Mutations in an antibody Fv directed at porphobilinogen deaminase

The binder covers a surface made mostly of β-strands on porphobilinogen deaminase from Gammaproteobacteria, where aromatic and aliphatic side chains lie among arginines and glutamates. The binder is an antibody Fv, numbered sequentially along each chain.

Target sequence: MRVTAERALNKHLNGGCQVPIACYAVLEGENLWLRGLVGDPDGGNLLTAEVRGPQRDATALGIQVAEELLEKGAGAILQKVYGEAGPQ

Starting design: VH: QVQLKQSGPGLVQPSQSLSITCTVSGFSLTSYGVHWVRQSPGKGLEWLGVIWYDGDTSYNTPFTSRLSINKDNSKSQVFFKMNSLQSNDTAIYYCARDEVPSGGDFTYWGQGTLVTVSA VL: DILLTQSPVILSVSPGERVSFSCRASQSVAIFLHWYQQRTNGSPRLLIKYASQLVDGIPSRFSGSGSGTDFTLSINSVESEDIADYYCQQDMNNLFTFGAGTKLELK

In silico complex, binder last:
Amino acid sequence: MRVTAERALNKHLNGGCQVPIACYAVLEGENLWLRGLVGDPDGGNLLTAEVRGPQRDATALGIQVAEELLEKGAGAILQKVYGEAGPQ
Amino acid sequence: QVQLKQSGPGLVQPSQSLSITCTVSGFSLTSYGVHWVRQSPGKGLEWLGVIWYDGDTSYNTPFTSRLSINKDNSKSQVFFKMNSLQSNDTAIYYCARDEVPSGGDFTYWGQGTLVTVSA
Amino acid sequence: DILLTQSPVILSVSPGERVSFSCRASQSVAIFLHWYQQRTNGSPRLLIKYASQLVDGIPSRFSGSGSGTDFTLSINSVESEDIADYYCQQDMNNLFTFGAGTKLELK
């Protein structure tokens, strides 16, 4: 379940490309604690998002963290990495 | 403003129970967890447990048999209860808010409650 | 449990000096290492999160560095208000642990 959630987070943000994303999953009984981090390549701020939920929902939790990172501005960081082409 | 206010200090007899109420404001207990940490001369800062935003609890292993954390979301209160206190449980007890929804980087702390277990 | 070892136990410095606090973890905590200040009779105050991220409202003379097992908190010019105990804490897993602290005092 940890790997499934981490892969869903990476896939939702990357679209098949490399990005400065770190993700960490911890199992706690039937629950999963997932943390995602996106670093500004210019050495600026670190964007973080977290979620806790049932480990059977690992894919949805990964997508939820990815969407929170995008709401916090991860899209702008991704555009710096990819230029005007944007993430896919 | 986010605040956590704890009930006052206590003198507890050996083998008795400790109860502390943490009353929160500026945030909802349905959105954030509340953690408990104590500070003693023998063990320093020691994480005790948490009640999560959804009401689930997690306790540090040494305390699982005697610690109970509950809450009332509508009253913005978290209730800490620890049974069978001994002299080495003398400490300052803190409540602290997690960062959404589960991070352990604690920005907001209660003022602390000194608990003395008589010899 | 992940053991955090802080050194030295006491730092004695003059005002205006640079000071560094060490925290060493018994196993990797990646960047999940946070630093607190605690003044006499006060609650812990978060200074640095994720090893190096300065918390809003904390003076810029504080900085943090490191990853994995070796971490450093620095004050580039100590002020009298910085007299306190300093603690590191990890949340790499759900069994959070703290270091034993380093006391900062002025000569």

Nothing here is measured experimentally: all structures and binding effects are computed predictions. Each candidate is made from the baseline, the best design so far, and compared with it.

1. The first candidate has glutamate in place of light-chain Asp91, a CDR-L3 residue that forms a salt bridge and a backbone hydrogen bond with target Arg35. The predicted consequence is weakened binding, and the starting design remains the baseline. No reliable bound arrangement emerges. Since the charge is conserved, the extra methylene may spoil the geometry of the pair.

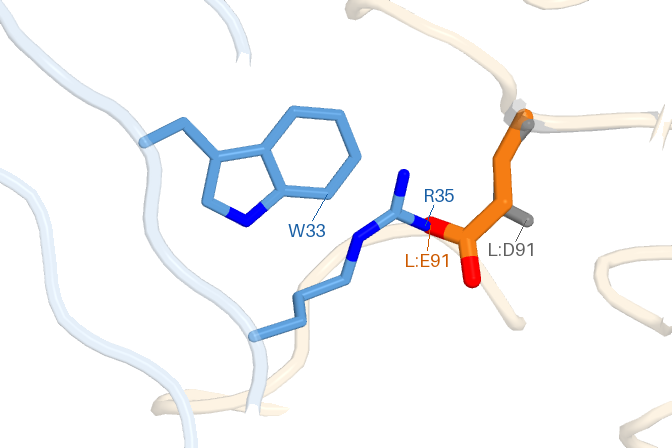
Glutamate in place of light-chain Asp91, overlaid on the baseline near target Trp33 and Arg35, with the old side chain gray, the new one orange and target residues blue. Here and below, any dashes link polar atoms that lie close in one sampled model; the discussion ignores those that don't recur across predictions.

2. Histidine goes in place of light-chain Asn93, which only grazes target Trp33 from CDR-L3. The model indicates impaired binding, so asparagine stays. The candidate's placement is uncertain, and the faint original contact does not explain the loss.

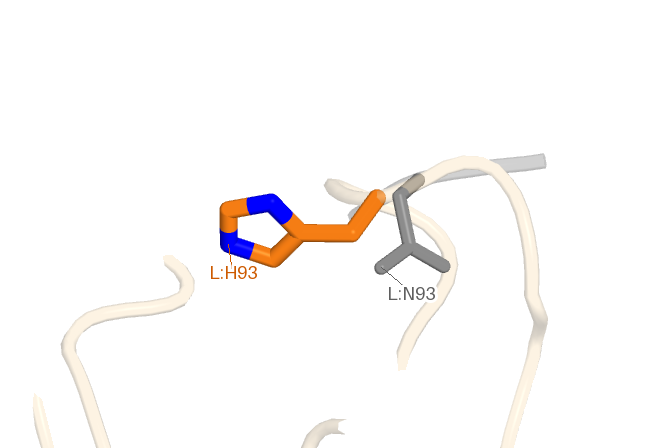
Histidine in place of light-chain Asn93, with no target residue close enough to draw.

3. This candidate combines proline in place of heavy-chain Tyr53, histidine in place of heavy-chain Ser102 and glutamate in place of light-chain Asp91. In the baseline, the tyrosine hydrogen-bonds to the backbone of target Arg52, the serine bonds to target Trp33 and Glu50, and the aspartate pairs with target Arg35. The computed outcome for engagement is a loss, and the set is dropped. New contacts cannot be assigned. The glutamate, already unfavorable alone, may contribute, but the other effects are not separable.

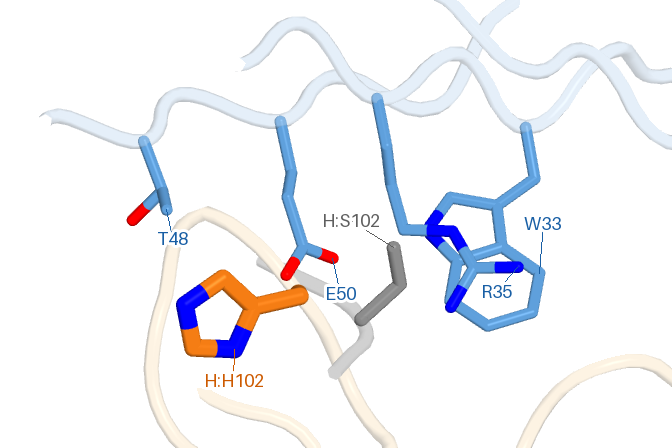
Histidine in place of heavy-chain Ser102, overlaid on the baseline near target Trp33, Arg35, Thr48 and Glu50.

4. Leucine takes the place of light-chain Phe32, whose ring in CDR-L1 rests against target Tyr24, Arg35 and Leu37. The expectation is that this weakens binding, and phenylalanine is retained. The complex is not modelled with confidence. Leucine is hydrophobic but probably lacks the flat surface needed to span all three residues.

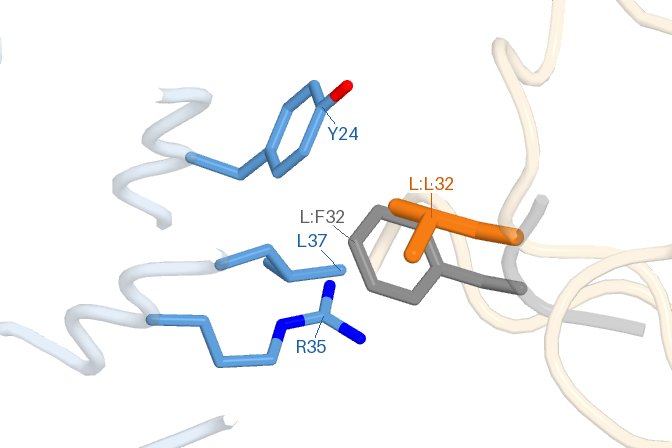
Leucine in place of light-chain Phe32, with target Tyr24, Arg35 and Leu37.

5. Leucine in place of light-chain Asn93 removes an amide at the edge of target Trp33. The modelled consequence is weaker binding, with no dependable pose, and the baseline stands. Since histidine also fares worse here, asparagine may help shape the loop.

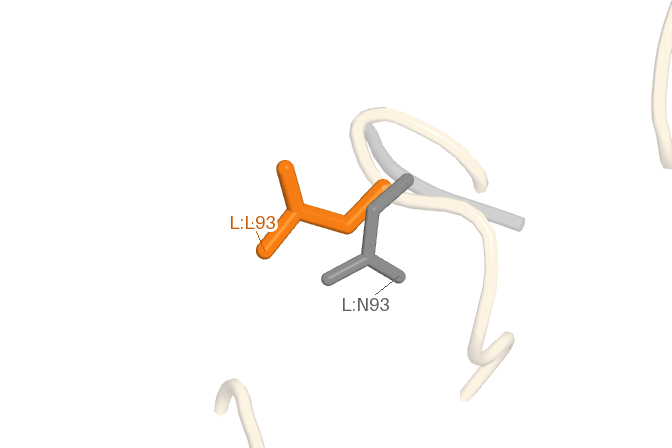
Leucine in place of light-chain Asn93, with no target residue in drawing range.

6. Threonine stands in place of heavy-chain Ser58, which hydrogen-bonds to target Glu28 from CDR-H2. Model output shows essentially unaltered binding, so serine stays. Threonine keeps the bond and adds packing against Glu28. Elsewhere, light-chain Ile31 meets target Leu46, and heavy-chain Asp105 no longer lies close to target Glu50. The shared hydroxyl plausibly does the useful work at this position.

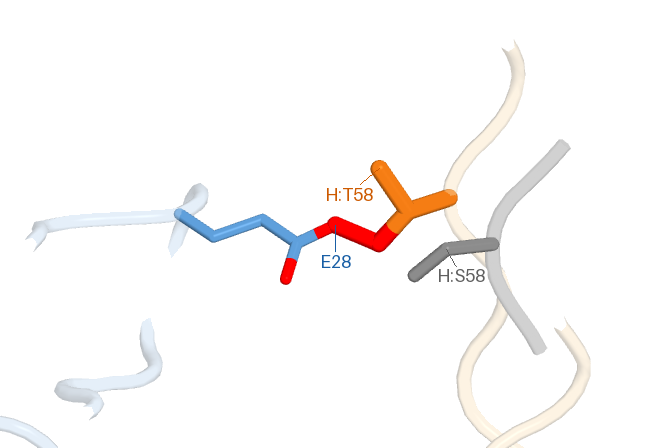
Threonine in place of heavy-chain Ser58, with target Glu28.

7. Serine goes in place of light-chain Asn94, a CDR-L3 residue in marginal contact with target Val26, Leu27, Glu28 and Trp33. The predicted outcome for engagement is an improvement, and this candidate becomes the baseline. Serine settles against Glu28, suggesting that a shorter polar side chain fits better beside that glutamate.

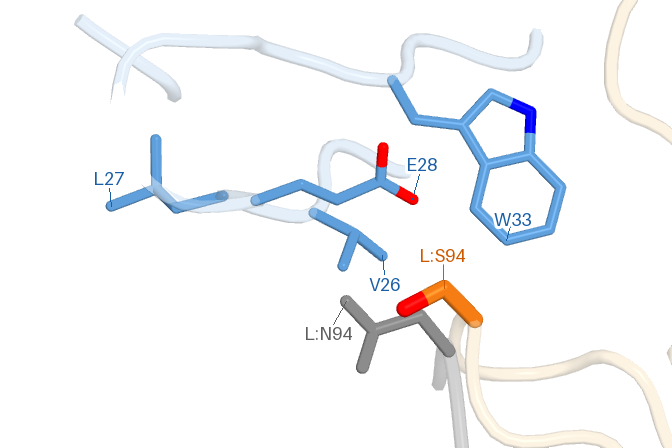
Serine in place of light-chain Asn94, with target Val26, Leu27, Glu28 and Trp33.

8. Arginine in place of light-chain Phe32 changes the residue lying against target Tyr24, Arg35 and Leu37. This is expected to weaken binding greatly and is not kept. No trustworthy pose is available, but a likely cost is the loss of ring packing, compounded by a positive charge beside Arg35.

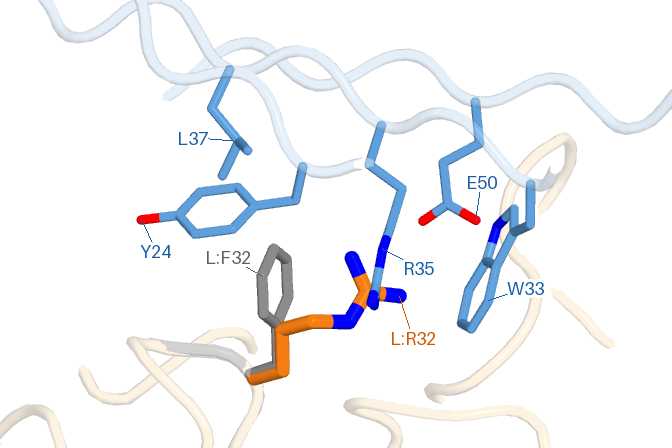
Arginine in place of light-chain Phe32, overlaid on the baseline near target Tyr24, Trp33, Arg35, Leu37 and Glu50.

9. Glutamate takes the place of heavy-chain Asp54, which forms a salt bridge from CDR-H2 to target Arg52. The predicted consequence is roughly preserved binding, and the baseline is unchanged. Glutamate makes the same bridge, so this site appears more tolerant of a longer acid than light-chain position 91.

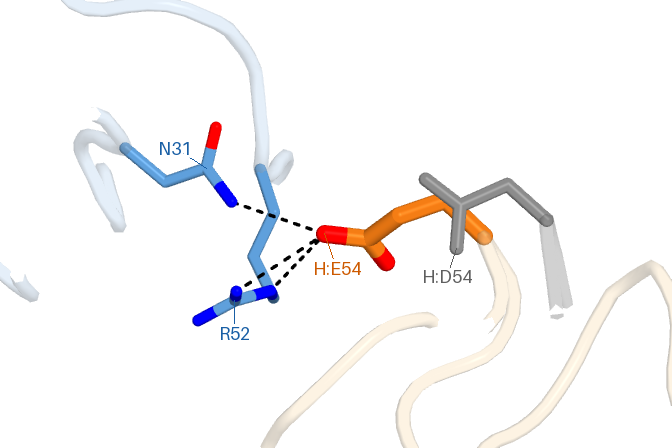
Glutamate in place of heavy-chain Asp54, with target Asn31 and Arg52.

10. This candidate has tryptophan in place of heavy-chain Asp54, glutamate in place of light-chain Met92 and lysine in place of light-chain Ser94. The original aspartate pairs with target Arg52, and the serine contacts target Glu28. The methionine lies against target Tyr24 and bonds through its backbone to target Arg35. The model reports severely impaired binding, without a settled pose, and all three are discarded. Losing a salt bridge and putting a charge in a nonpolar contact could both matter, though no mutation is isolated.

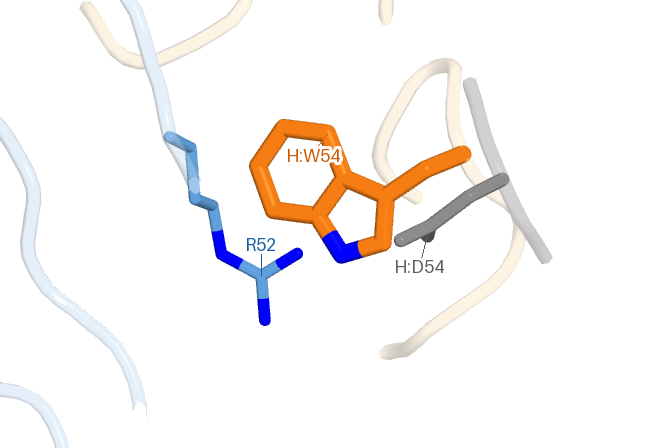
Tryptophan in place of heavy-chain Asp54, overlaid on the baseline near target Arg52.

11. Methionine goes in place of light-chain Asp91, which now touches target Trp33 as well as pairing with target Arg35. The computed outcome for engagement is a large loss, so aspartate stays. The new contacts are uncertain. Methionine is longer and cannot form a salt bridge; together with the glutamate result, this suggests that both charge and reach matter.

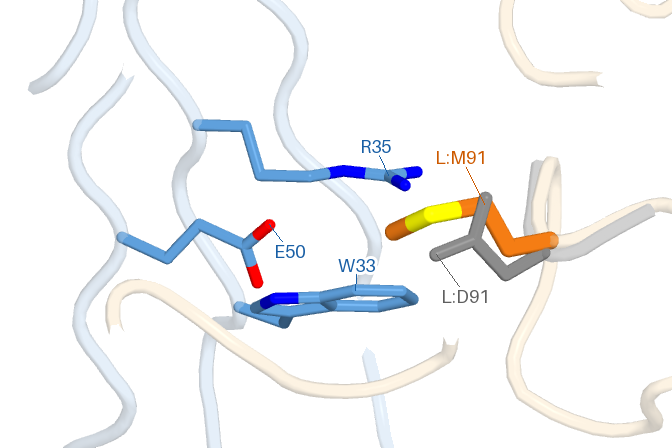
Methionine in place of light-chain Asp91, overlaid on the baseline near target Trp33, Arg35 and Glu50.

12. Tryptophan in place of light-chain Phe32 enlarges the ring that meets target Tyr24, Arg35 and Leu37. The prediction is that this weakens binding, and the baseline holds. The Fv cannot be placed reliably. Aromatic character alone seems insufficient, perhaps because the indole is too bulky for the site.

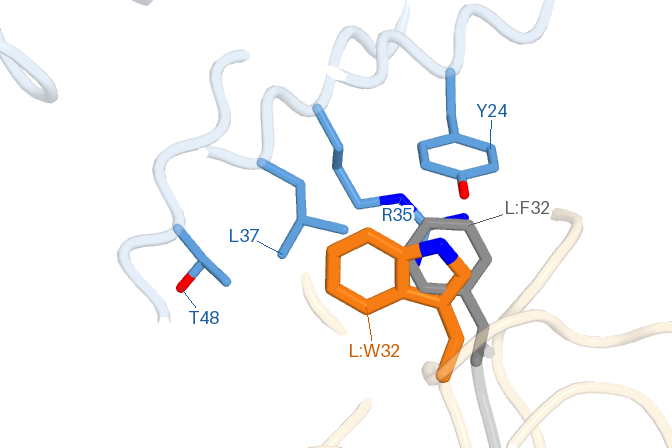
Tryptophan in place of light-chain Phe32, with target Tyr24, Arg35, Leu37 and Thr48.

13. Valine in place of light-chain Phe32 puts a branched aliphatic group where the ring contacts target Tyr24, Arg35 and Leu37. The modelled consequence is much weaker binding, and valine is rejected. No clear pose results. Valine probably fills even less of the space than leucine, consistent with a site matched to phenylalanine's size and shape.

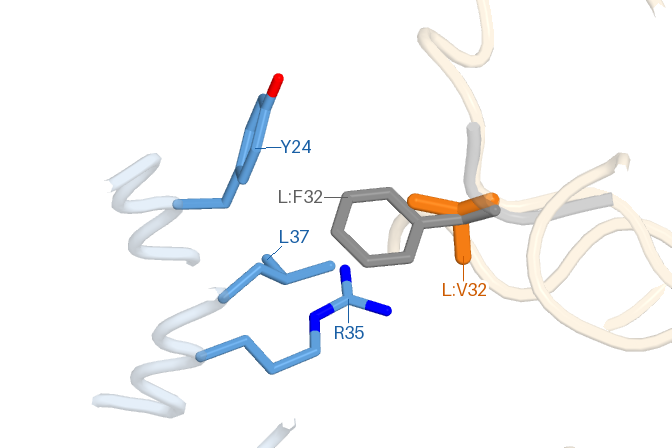
Valine in place of light-chain Phe32, overlaid on the baseline near target Tyr24, Arg35 and Leu37.

14. This candidate combines threonine in place of heavy-chain Val100, serine in place of heavy-chain Gly104 and leucine in place of light-chain Ile31. In CDR-H3, the valine only brushes target Glu50 and the glycine has no stable contact; in CDR-L1, the isoleucine rests on target Leu37. Model output shows greatly improved binding, and all three enter the baseline. Threonine hydrogen-bonds to Glu50, the new serine grazes target Trp33, and leucine spans target Leu37 and Leu46. Light-chain Gln53 also gains a bond to the backbone of target Gly44. Against this, heavy-chain Ser102 loses its bond to Trp33, and heavy-chain Asp98 comes near the like-charged Glu50. Added hydrogen bonds and broader nonpolar packing plausibly outweigh those costs, but the gain cannot be assigned to one mutation.

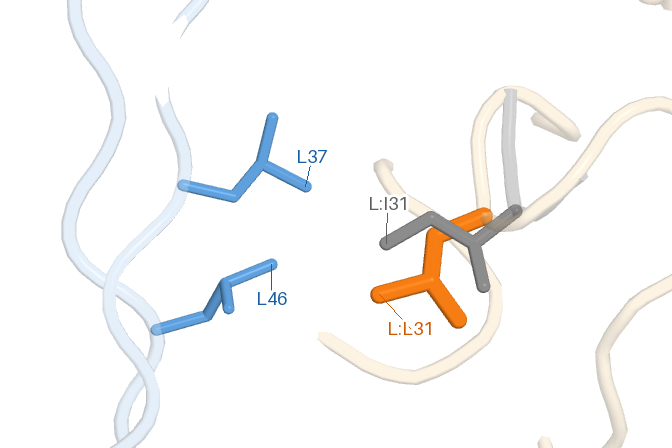
Leucine in place of light-chain Ile31, with target Leu37 and Leu46.

15. Glycine in place of heavy-chain Tyr53 accompanies aspartate in place of heavy-chain Ser102 and threonine in place of light-chain Asn93. In this baseline, the tyrosine scarcely meets target Arg52, the serine lies against target Glu50 and Arg52, and the asparagine skims target Trp33. The predicted outcome for engagement is essentially no change, and none is kept. Glycine makes no lasting contact, and threonine remains peripheral. Aspartate contacts target Val51 and Arg52, bonding to the latter through its backbone, while heavy-chain Asp56 loses its salt bridge to Arg52. The individual effects may be small or may cancel.

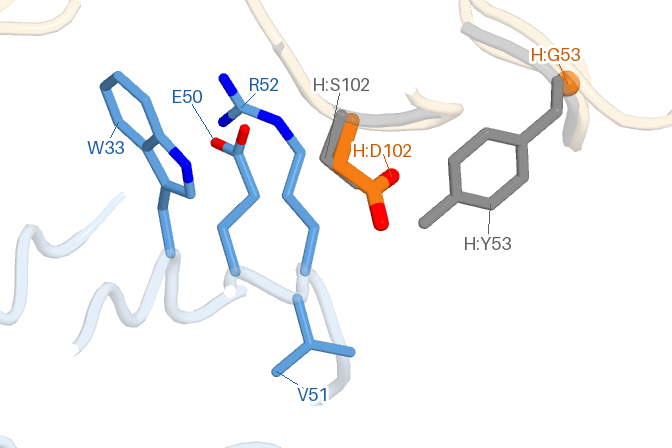
Aspartate in place of heavy-chain Ser102 and glycine in place of heavy-chain Tyr53, with target Trp33, Glu50, Val51 and Arg52.

16. Aspartate in place of heavy-chain Ser102, which contacts target Glu50 and Arg52, now appears alone. It is expected to leave binding about the same, so serine stays. Aspartate keeps both contacts and adds target Val51, but forms no salt bridge. Any attraction to Arg52 may be offset by repulsion from Glu50.

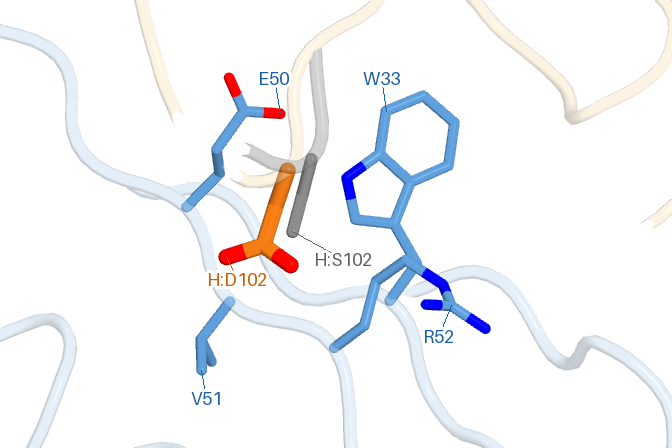
Aspartate in place of heavy-chain Ser102, with target Trp33, Glu50, Val51 and Arg52.

17. Valine takes the place of heavy-chain Asp105, a CDR-H3 residue with no persistent target contact in the baseline. The predicted consequence is strengthened binding, and the mutation is carried forward. Valine has no persistent contact either. Heavy-chain Ser102 gains packing with target Val51 and a backbone hydrogen bond to target Arg52, while heavy-chain Asp56 trades its Arg52 salt bridge for a hydrogen bond to target Asn31. The benefit is probably indirect, through loop shape or reduced negative charge near target Glu50, which Asp105 approaches in the starting design.

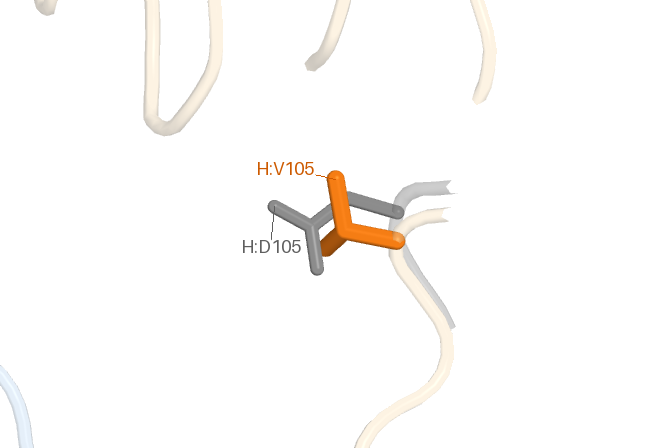
Valine in place of heavy-chain Asp105, with no target residue near enough to show.

18. Aspartate goes in place of heavy-chain Ser102 on the new baseline, where serine touches target Val51 and Arg52 and bonds to Arg52 through its backbone. The model indicates practically unaltered binding, and serine is retained. The packing persists without that bond. Light-chain Leu31 gains contact with target Leu46, and heavy-chain Asp56 loses its bond to target Asn31. Again, an acid here seems to offer no net advantage.

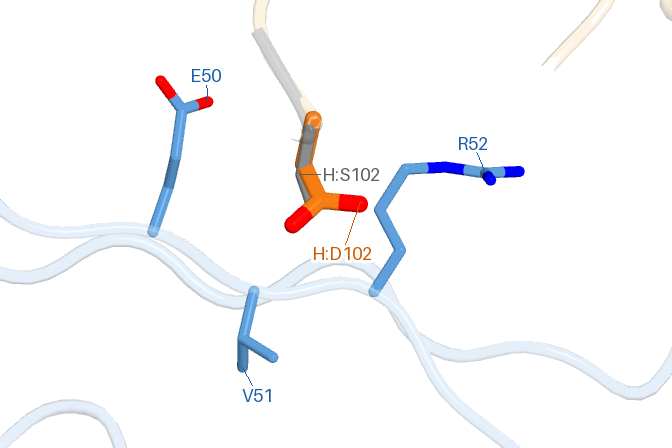
Aspartate in place of heavy-chain Ser102, with target Glu50, Val51 and Arg52.

The best design overall is candidate 17, which differs from the start by heavy-chain Thr100, Ser104 and Val105 and light-chain Leu31 and Ser94. Its predicted binding is far better than that of the starting design, and its interface is modelled with moderate confidence.

Final design: VH: QVQLKQSGPGLVQPSQSLSITCTVSGFSLTSYGVHWVRQSPGKGLEWLGVIWYDGDTSYNTPFTSRLSINKDNSKSQVFFKMNSLQSNDTAIYYCARDETPSGSVFTYWGQGTLVTVSA VL: DILLTQSPVILSVSPGERVSFSCRASQSVALFLHWYQQRTNGSPRLLIKYASQLVDGIPSRFSGSGSGTDFTLSINSVESEDIADYYCQQDMNSLFTFGAGTKLELK

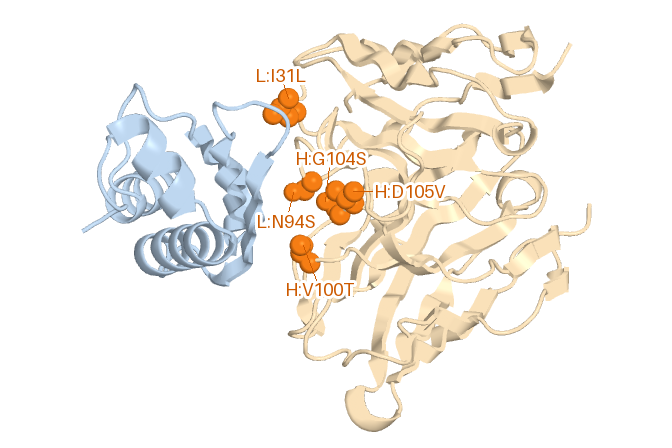
The whole final complex, with the target pale blue, the binder pale orange and side chains that differ from the start as orange spheres.

The predictions favor two light-chain residues most clearly: phenylalanine at 32, against target Tyr24, Arg35 and Leu37, and a short acid at 91, paired with Arg35. They also favor a small polar residue at light-chain 94, where serine hydrogen-bonds to target Glu28 in the final model. Further packing comes from light-chain Ala30 and Met92 on target Tyr24, light-chain Tyr50 on target Leu46 and Thr48, light-chain Phe96 on target Trp33, and heavy-chain Trp52 on target Arg52, although none is varied alone.

In CDR-H3, the predictions favor neutral valine over aspartate at heavy-chain 105. A hydroxyl at heavy-chain 100 for target Glu50, serine at heavy-chain 104 and leucine at light-chain 31 beside target Leu37 are favored as a group. Heavy-chain 54 accepts either acid, 58 serine or threonine, and 102 serine or aspartate. The changes to avoid on these predictions are aliphatic, charged or larger side chains at light-chain 32, longer ones at light-chain 91 whether acidic or neutral, and histidine or leucine at light-chain 93.